# Side-chain substitutions in a minibinder against CspE

The starting design is a 71-residue minibinder that lays two helices against the cold shock-like protein CspE of Portunus trituberculatus. All structures and binding outcomes here are predicted rather than measured.

Target sequence: MSSPTHHTGLVKWYNIKAGYGFIHDQQTGDDVFVHAAGLTRSLKENPPREGEELLLNIRESNKGPEARNVARTLEPSLPPQRAPPKTYEGRCRMMTKITLTA

Starting design: SKKEIIKRIKELAKFAKEMIKAVGNPRYAEDIIKTAEIIMKKQAKNFPGLEKLIKKLIKELKKFKKKIFKS

A model of the two together, with the target as the first chain:
């Protein structure tokens, strides 16, 4: 139907060392590539977890759709205090201030 | 255009090889190849003649993955 620049997605995986990952785009049902440069600061500092729901813009490229301005869409009442995800570490609890610019 | 789609599919295959090298993990490499194939097929949806090209590129990616993680 419409193809807005704002999609939601579930993190399939993100490899911190490589700086690449894939997000399952819920609007299209397809996986989209994400590079570390496409993450907001908070996600660079506390990398996305497998299965986490994120907000993203889609940028078309010669390699297909790419996720940009990737940010968390869910704001829990309290930061989770559970163990970090297995595939990466880096959990920031000090601040949740996020400025999302289009 | 069919020519533009061929270009995009070939560029995606090249990029997939770079990602496979960077991740250093065969499980992630398998996901890269599967995702690349899905994107290629979607881009070529209206051009069934490109299926052979897609199969060739995916086969090359699978061979490349085995080469990297075998040695």
């Amino acid at each position: 139907m419409s193809s807005p620049t704002h999609h939601t997605g579930l993190v399939k995986w993100y490899n911190i060392k490589a700086g690449y990952g894939f997000i399952h785009d819920q609007q299209t049902g397809d996986d989209v590539f994400v590079h570390a440069a496409g993450l907001t600061r908070s996600l660079k500092e506390n990398p996305p977890r497998e299965g986490e729901e994120l907000l993203l813009n889609i940028r078309e490229s010669n390699k297909g759709p790419e996720a940009r301005n990737v940010a968390r869409t869910l704001e829990p009442s309290l930061p989770p205090q559970r163990a970090p995800p297995k595939t990466y570490e880096g959990r920031c609890r000090m601040m949740t201030k996020i400025t999302l610019t289009a | 255009s069919k020519k533009e789609i061929i270009k995009r599919i070939k560029e995606l295959a090249k990029f997939a090889k770079e990602m496979i090298k960077a991740v250093g993990n065969p499980r992630y490499a398998e996901d890269i190849i599967k995702t690349a194939e899905i994107i290629m097929k979607k881009q070529a949806k209206n051009f069934p003649g490109l299926e052979k090209l897609i199969k060739k590129l995916i086969k090359e990616l699978k061979k490349f993955k085995k080469k990297i993680f075998k040695s």

The binder's first helix sets Phe15, Met19, Ala22 and Val23 against a largely aromatic target surface that includes Trp13, Tyr20, Phe22 and Phe33. Its second helix contributes Tyr28, Asp31, Ile32 and Thr35, and its Lys42 forms a salt bridge with target Asp30. Each round alters the current lead, initially this design, and is compared with it. Substituted residues always belong to the binder.

## Glutamine in place of Val23, alanine in place of Tyr28

Both original residues rest against target Trp13 and Asn15. With these substitutions, the predicted verdict for binding is severe impairment. No reliable pose emerges, possibly because the pair removes too much nonpolar cover from the tryptophan.

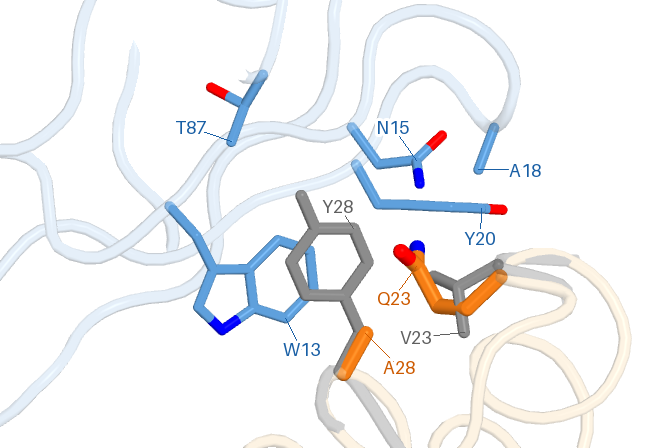
Gln23 and Ala28 overlaid on the earlier pose near target Trp13 and Asn15, with old side chains gray, new ones orange and target residues blue. Throughout, dashed lines are the polar contacts of just the one model drawn; a bond that most other predictions lack is treated as absent in the text.

## Tyrosine in place of Phe15, methionine in place of Ile39

Phe15 lies against target Tyr20, Phe33 and Lys63, while Ile39 grazes target Asp31 and Lys63. Once both substitutions are in the sequence, predicted affinity is lower. The pose is uncertain, and either the added hydroxyl or the more flexible methionine could be responsible.

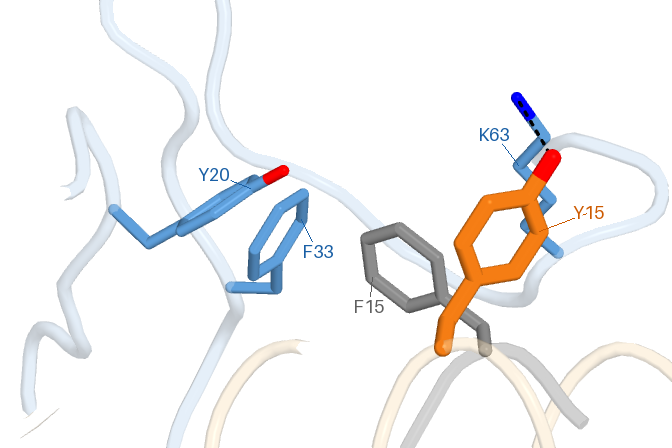
Tyrosine in place of Phe15, with target Tyr20, Phe33 and Lys63.

## Asparagine in place of Glu11, isoleucine in place of Phe15

Glu11 brushes the target loop at Asn62 and Lys63, and Phe15 meets Lys63 and the target's aromatic rings. This variant is predicted to be less able to bind. It finds no dependable placement, perhaps because branched isoleucine cannot reproduce a flat ring's fit.

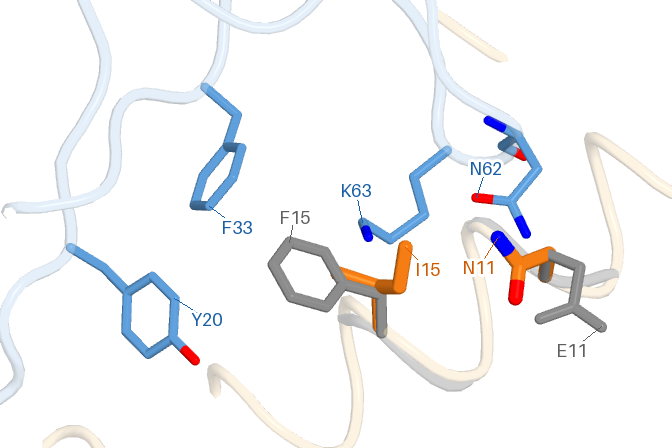
Asn11 and Ile15 overlaid on the earlier pose, with target Tyr20, Phe33, Asn62 and Lys63.

## Tyrosine in place of Phe15, lysine in place of Gln43

Phe15 sits within the interface, whereas Gln43 only skims target Gly64. The computed verdict for binding is impairment, with the pose unresolved. Tyrosine recurring with a different partner suggests that its hydroxyl is unwelcome here.

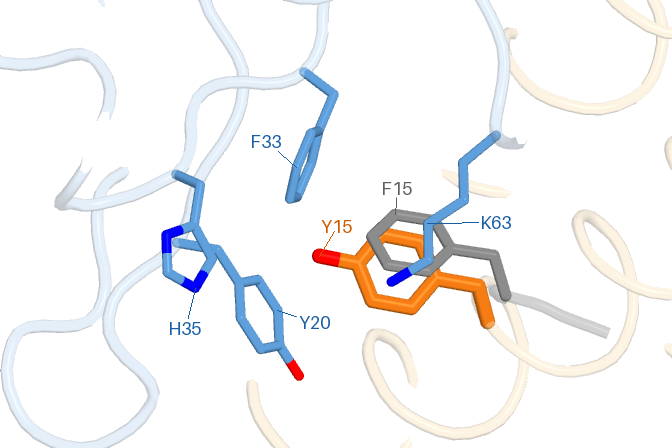
Tyrosine in place of Phe15, with target Tyr20, Phe33, His35 and Lys63.

## Histidine in place of Arg8, lysine in place of Glu11

Both original residues lightly touch target Asn62, and Glu11 also reaches target Lys63. With this pair in the sequence, expected affinity is lower. No clear pose forms, and repulsion between the new lysine and target Lys63 is one possible cause.

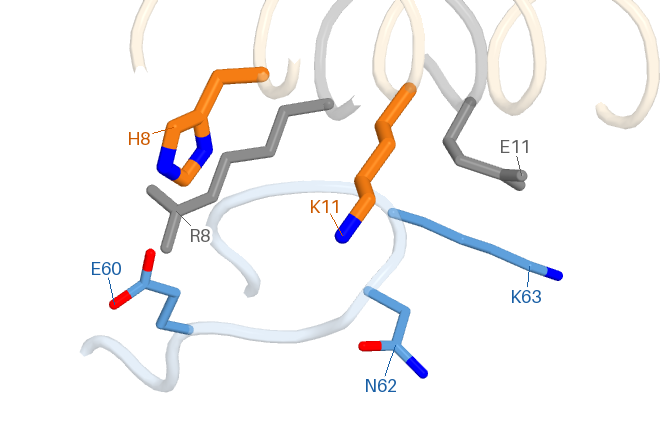
His8 and Lys11, with target Glu60, Asn62 and Lys63.

## Valine in place of Glu11, glutamine in place of Leu12

Glu11 and Leu12 both make marginal contact with target Lys63. The variant is modelled as less able to bind and lacks a trustworthy pose. Such faint contacts explain little, though valine's poor suitability for helices may contribute.

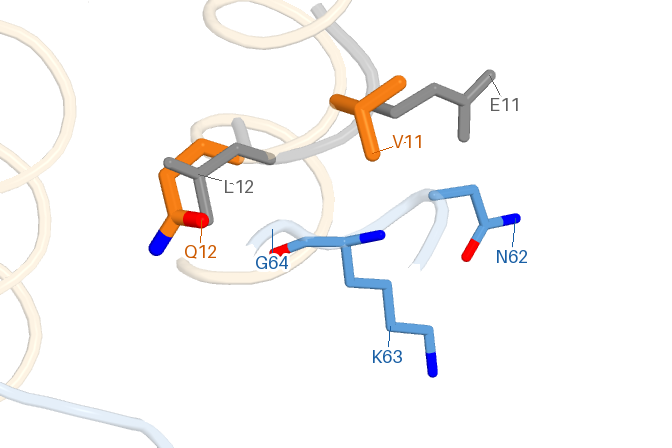
Val11 and Gln12, with target Asn62, Lys63 and Gly64.

## Lysine in place of Ile39

Ile39, in the second helix, sits just within reach of target Asp31 and Lys63. If lysine is introduced, the predicted verdict is impairment. The complex has no well-defined arrangement, suggesting that a nonpolar side chain suits this spot better than a positive charge, despite the nearby aspartate.

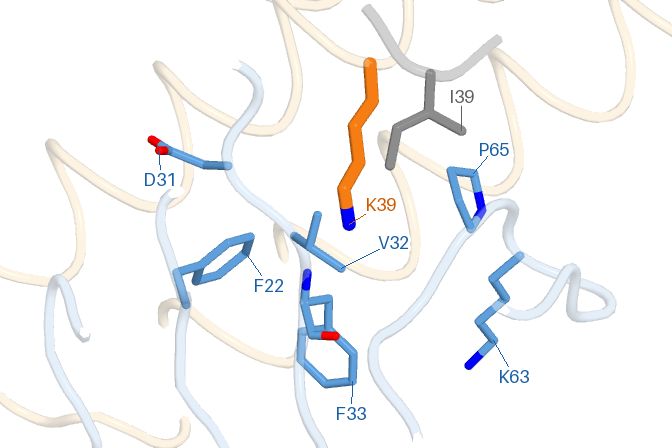
Lysine in place of Ile39, with target Phe22, Asp31, Phe33, Lys63 and Pro65.

## Lysine in place of Phe15, tryptophan in place of Asp31

Phe15 adjoins target Tyr20 and Phe33, and binder Asp31 lies against target Lys12 and Trp13. After both substitutions, predicted affinity is far lower, and no credible pose remains. The pair plausibly puts charge into a hydrophobic patch while replacing an acid beside a lysine with a bulky ring.

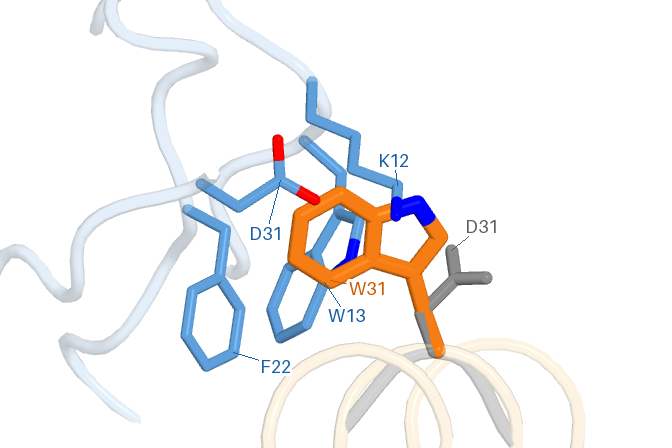
Tryptophan in place of binder Asp31, overlaid on the earlier pose, with target Lys12, Trp13, Phe22 and Asp31.

## Tyrosine in place of Phe15, alanine in place of Val23

Phe15 contacts target Tyr20, Phe33 and Lys63, and Val23 covers target Trp13 and Asn15. The variant is expected to bind less well, and its placement is unclear. Alanine offers less surface to the tryptophan, and tyrosine again accompanies a loss, although it is never tested alone.

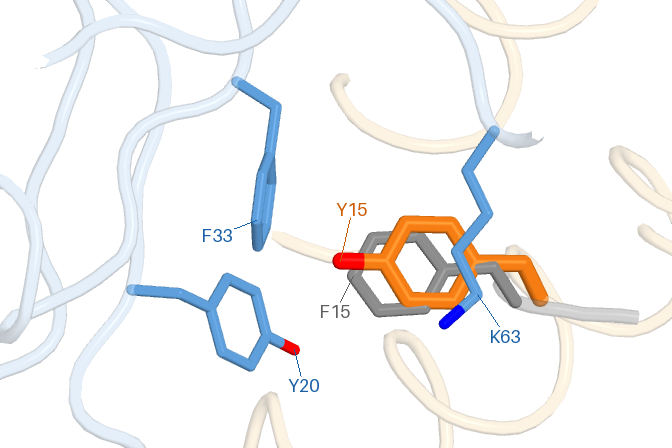
Tyrosine in place of Phe15, with target Tyr20, Phe33 and Lys63.

## Threonine in place of Arg8, arginine in place of Ala22

Arg8 grazes target Asn62, while Ala22 nestles against target Ala18 and Tyr20. The modelled verdict for binding is impairment, without a settled pose. Arginine may be too long for the space that alanine occupies.

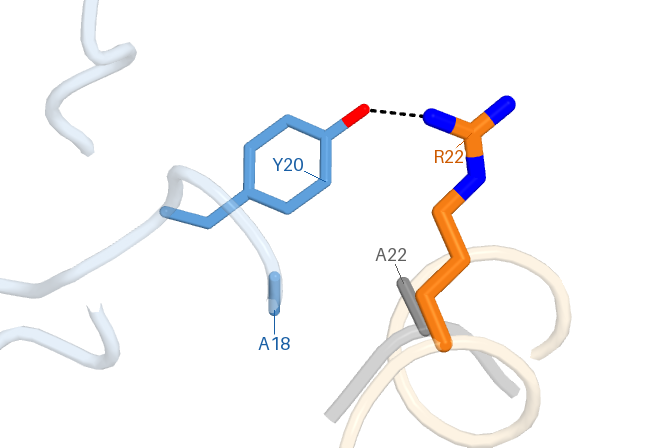
Arginine in place of Ala22, with target Ala18 and Tyr20.

## Glutamine in place of Tyr28

Tyr28, in the second helix, leans on target Trp13 and Asn15. Once glutamine is in the sequence, predicted affinity is far higher, and this variant becomes the current lead. Gln28 keeps the tryptophan contact and hydrogen-bonds to Asn15, so its amide probably suits this polar edge better than a ring.

Elsewhere, binder Asp31 gains a salt bridge with target Lys12, and Ile39 meets target Pro65. Binder Met19, Thr35 and Lys42 lose packing against target Phe22, Asp31 and Asp30, respectively.

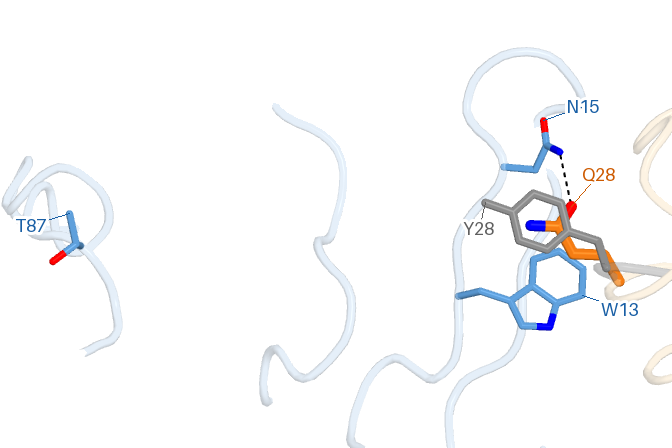
Glutamine in place of Tyr28, with target Trp13 and Asn15.

## Leucine in place of Met19, isoleucine in place of Thr35

In the current lead, Met19 contacts target Tyr20 and Thr35 contacts target Phe22. The variant is predicted to be better able to bind, and both substitutions carry forward. Leu19 lies against target Tyr20 and Phe33 and makes a backbone hydrogen bond to Tyr20, while Ile35 spans target Phe22 and Asp31.

Branched hydrocarbons probably fit these rings well, though neither substitution is isolated. Val23 also gains contact with target Tyr20, while binder Phe15, Ala22 and Ile32 lose packing against target Tyr20, Ala18 and Phe22, respectively.

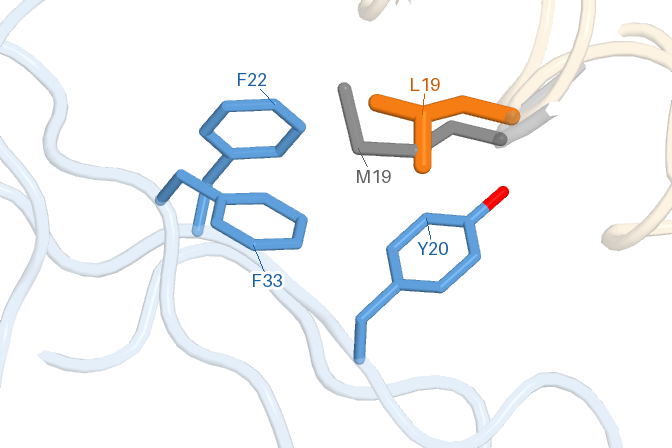
Leucine in place of Met19, with target Tyr20, Phe22 and Phe33.

## Glutamine in place of Glu11, proline in place of Ala22

Glu11 now hydrogen-bonds to target Asn62, and Ala22 skims target Ala18 and Tyr20. The computed verdict is essentially no change, so the current lead stays. Gln11 only brushes Asn62 and Pro22 only brushes Tyr20, suggesting that the hydrogen bond is dispensable and that a compact residue is tolerated at position 22.

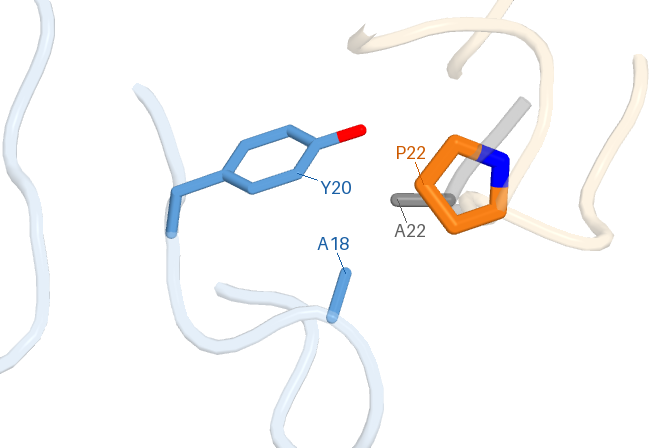
Proline in place of Ala22, with target Ala18 and Tyr20.

## Threonine in place of Ile35, histidine in place of Lys42

Ile35 covers target Phe22 and Asp31, and Lys42 pairs with target Asp30. With both substitutions, expected affinity is far lower. Thr35 contacts target Phe22 and Phe33, but His42 holds no lasting contact. Leu19 loses its hydrogen bond and Val23 its packing with target Tyr20, although Phe15 and Ala22 regain earlier contacts. The lost salt bridge and reduced hydrophobic bulk may both matter.

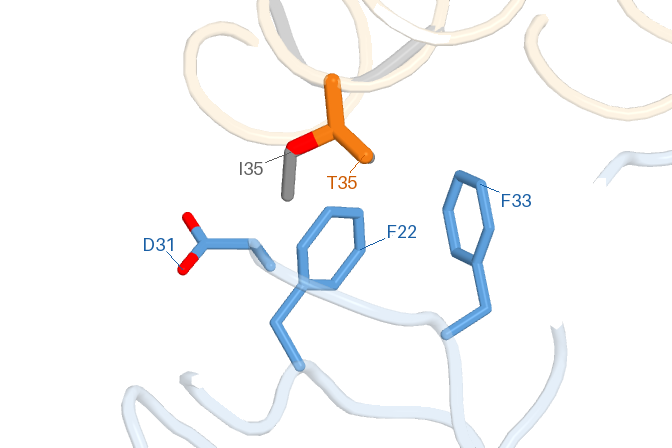
Threonine in place of Ile35, with the old binder overlaid on the new pose, beside target Phe22, Asp31 and Phe33.

## Arginine in place of both Leu12 and Glu37

Leu12 rests against target Lys63, while Glu37 has no persistent target contact. The variant is modelled as better able to bind and becomes the current lead. Arg12 hydrogen-bonds to the backbone of Lys63, Arg37 stays uninvolved, and Arg8 loses its packing against target Asn62. Arginine's reach to the loop backbone, longer than that of the glutamine tried earlier, is a plausible cause, though an indirect effect of Arg37 remains possible.

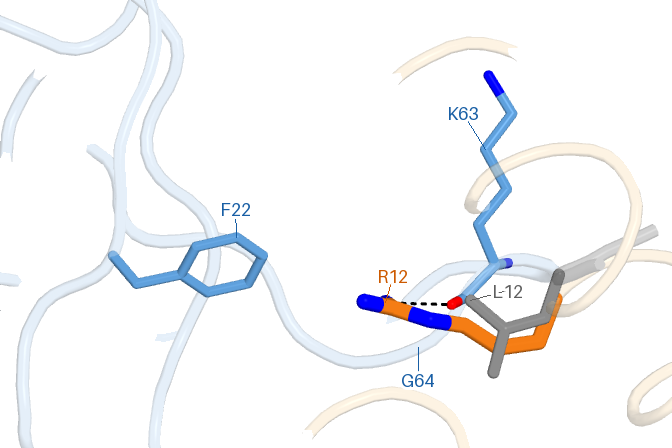
Arginine in place of Leu12, with target Phe22, Lys63 and Gly64.

## Arginine in place of Ile6, alanine in place of Glu11

Ile6 makes no consistent target contact, and Glu11 grazes target Asn62. The predicted verdict is improvement, and both substitutions are kept. Arg6 remains off the interface, Ala11 lightly touches target Asn62 and Lys63, and Arg8 regains its packing against Asn62. Small, helix-favoring alanine may help this segment settle, but the contacts do not fully explain the gain.

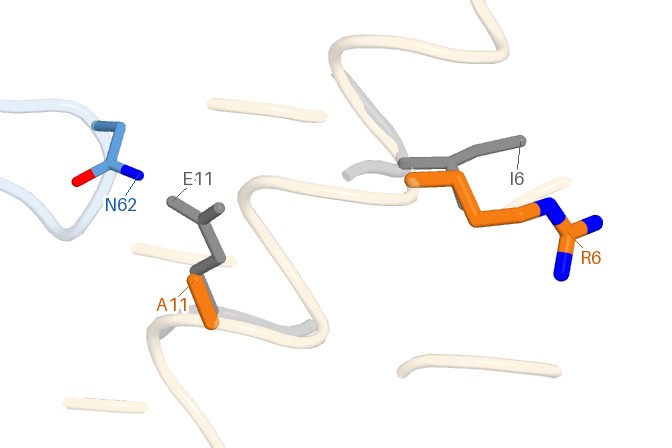
Alanine in place of Glu11 and arginine in place of Ile6, with target Asn62.

## The resulting design and the target's preferences

The best design overall carries Arg6, Ala11, Arg12, Leu19, Gln28, Ile35 and Arg37. It is predicted to bind far better than the starting design, with a confidently modelled interface.

Final design: SKKEIRKRIKARAKFAKELIKAVGNPRQAEDIIKIARIIMKKQAKNFPGLEKLIKKLIKELKKFKKKIFKS

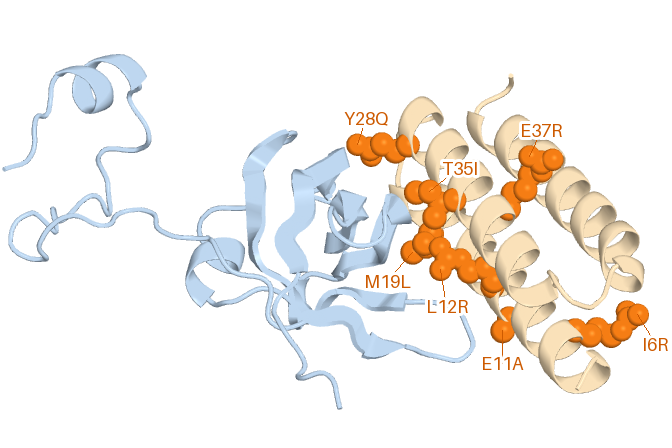
The whole final complex, with the target pale blue, the binder pale orange and side chains that differ from the start as orange spheres.

The predictions favor a hydrophobic center, with binder Phe15, Leu19, Val23, Ile32 and Ile35 covering target Trp13, Tyr20, Phe22 and Phe33. Around it, they favor polar partners. Binder Gln28, the only gain traced to a single substitution, bonds to target Asn15. Binder Asp31 pairs with target Lys12 and hydrogen-bonds to Trp13, binder Lys42 pairs with target Asp30, and binder Arg8 and Arg12 engage the target loop at Asn62 and Lys63.

The predictions disfavor lysine at binder position 39. Less certainly, because these substitutions come in pairs, they also argue against replacing Phe15, Val23, Asp31 or Lys42, returning to threonine at position 35, or putting a long charged side chain at position 22.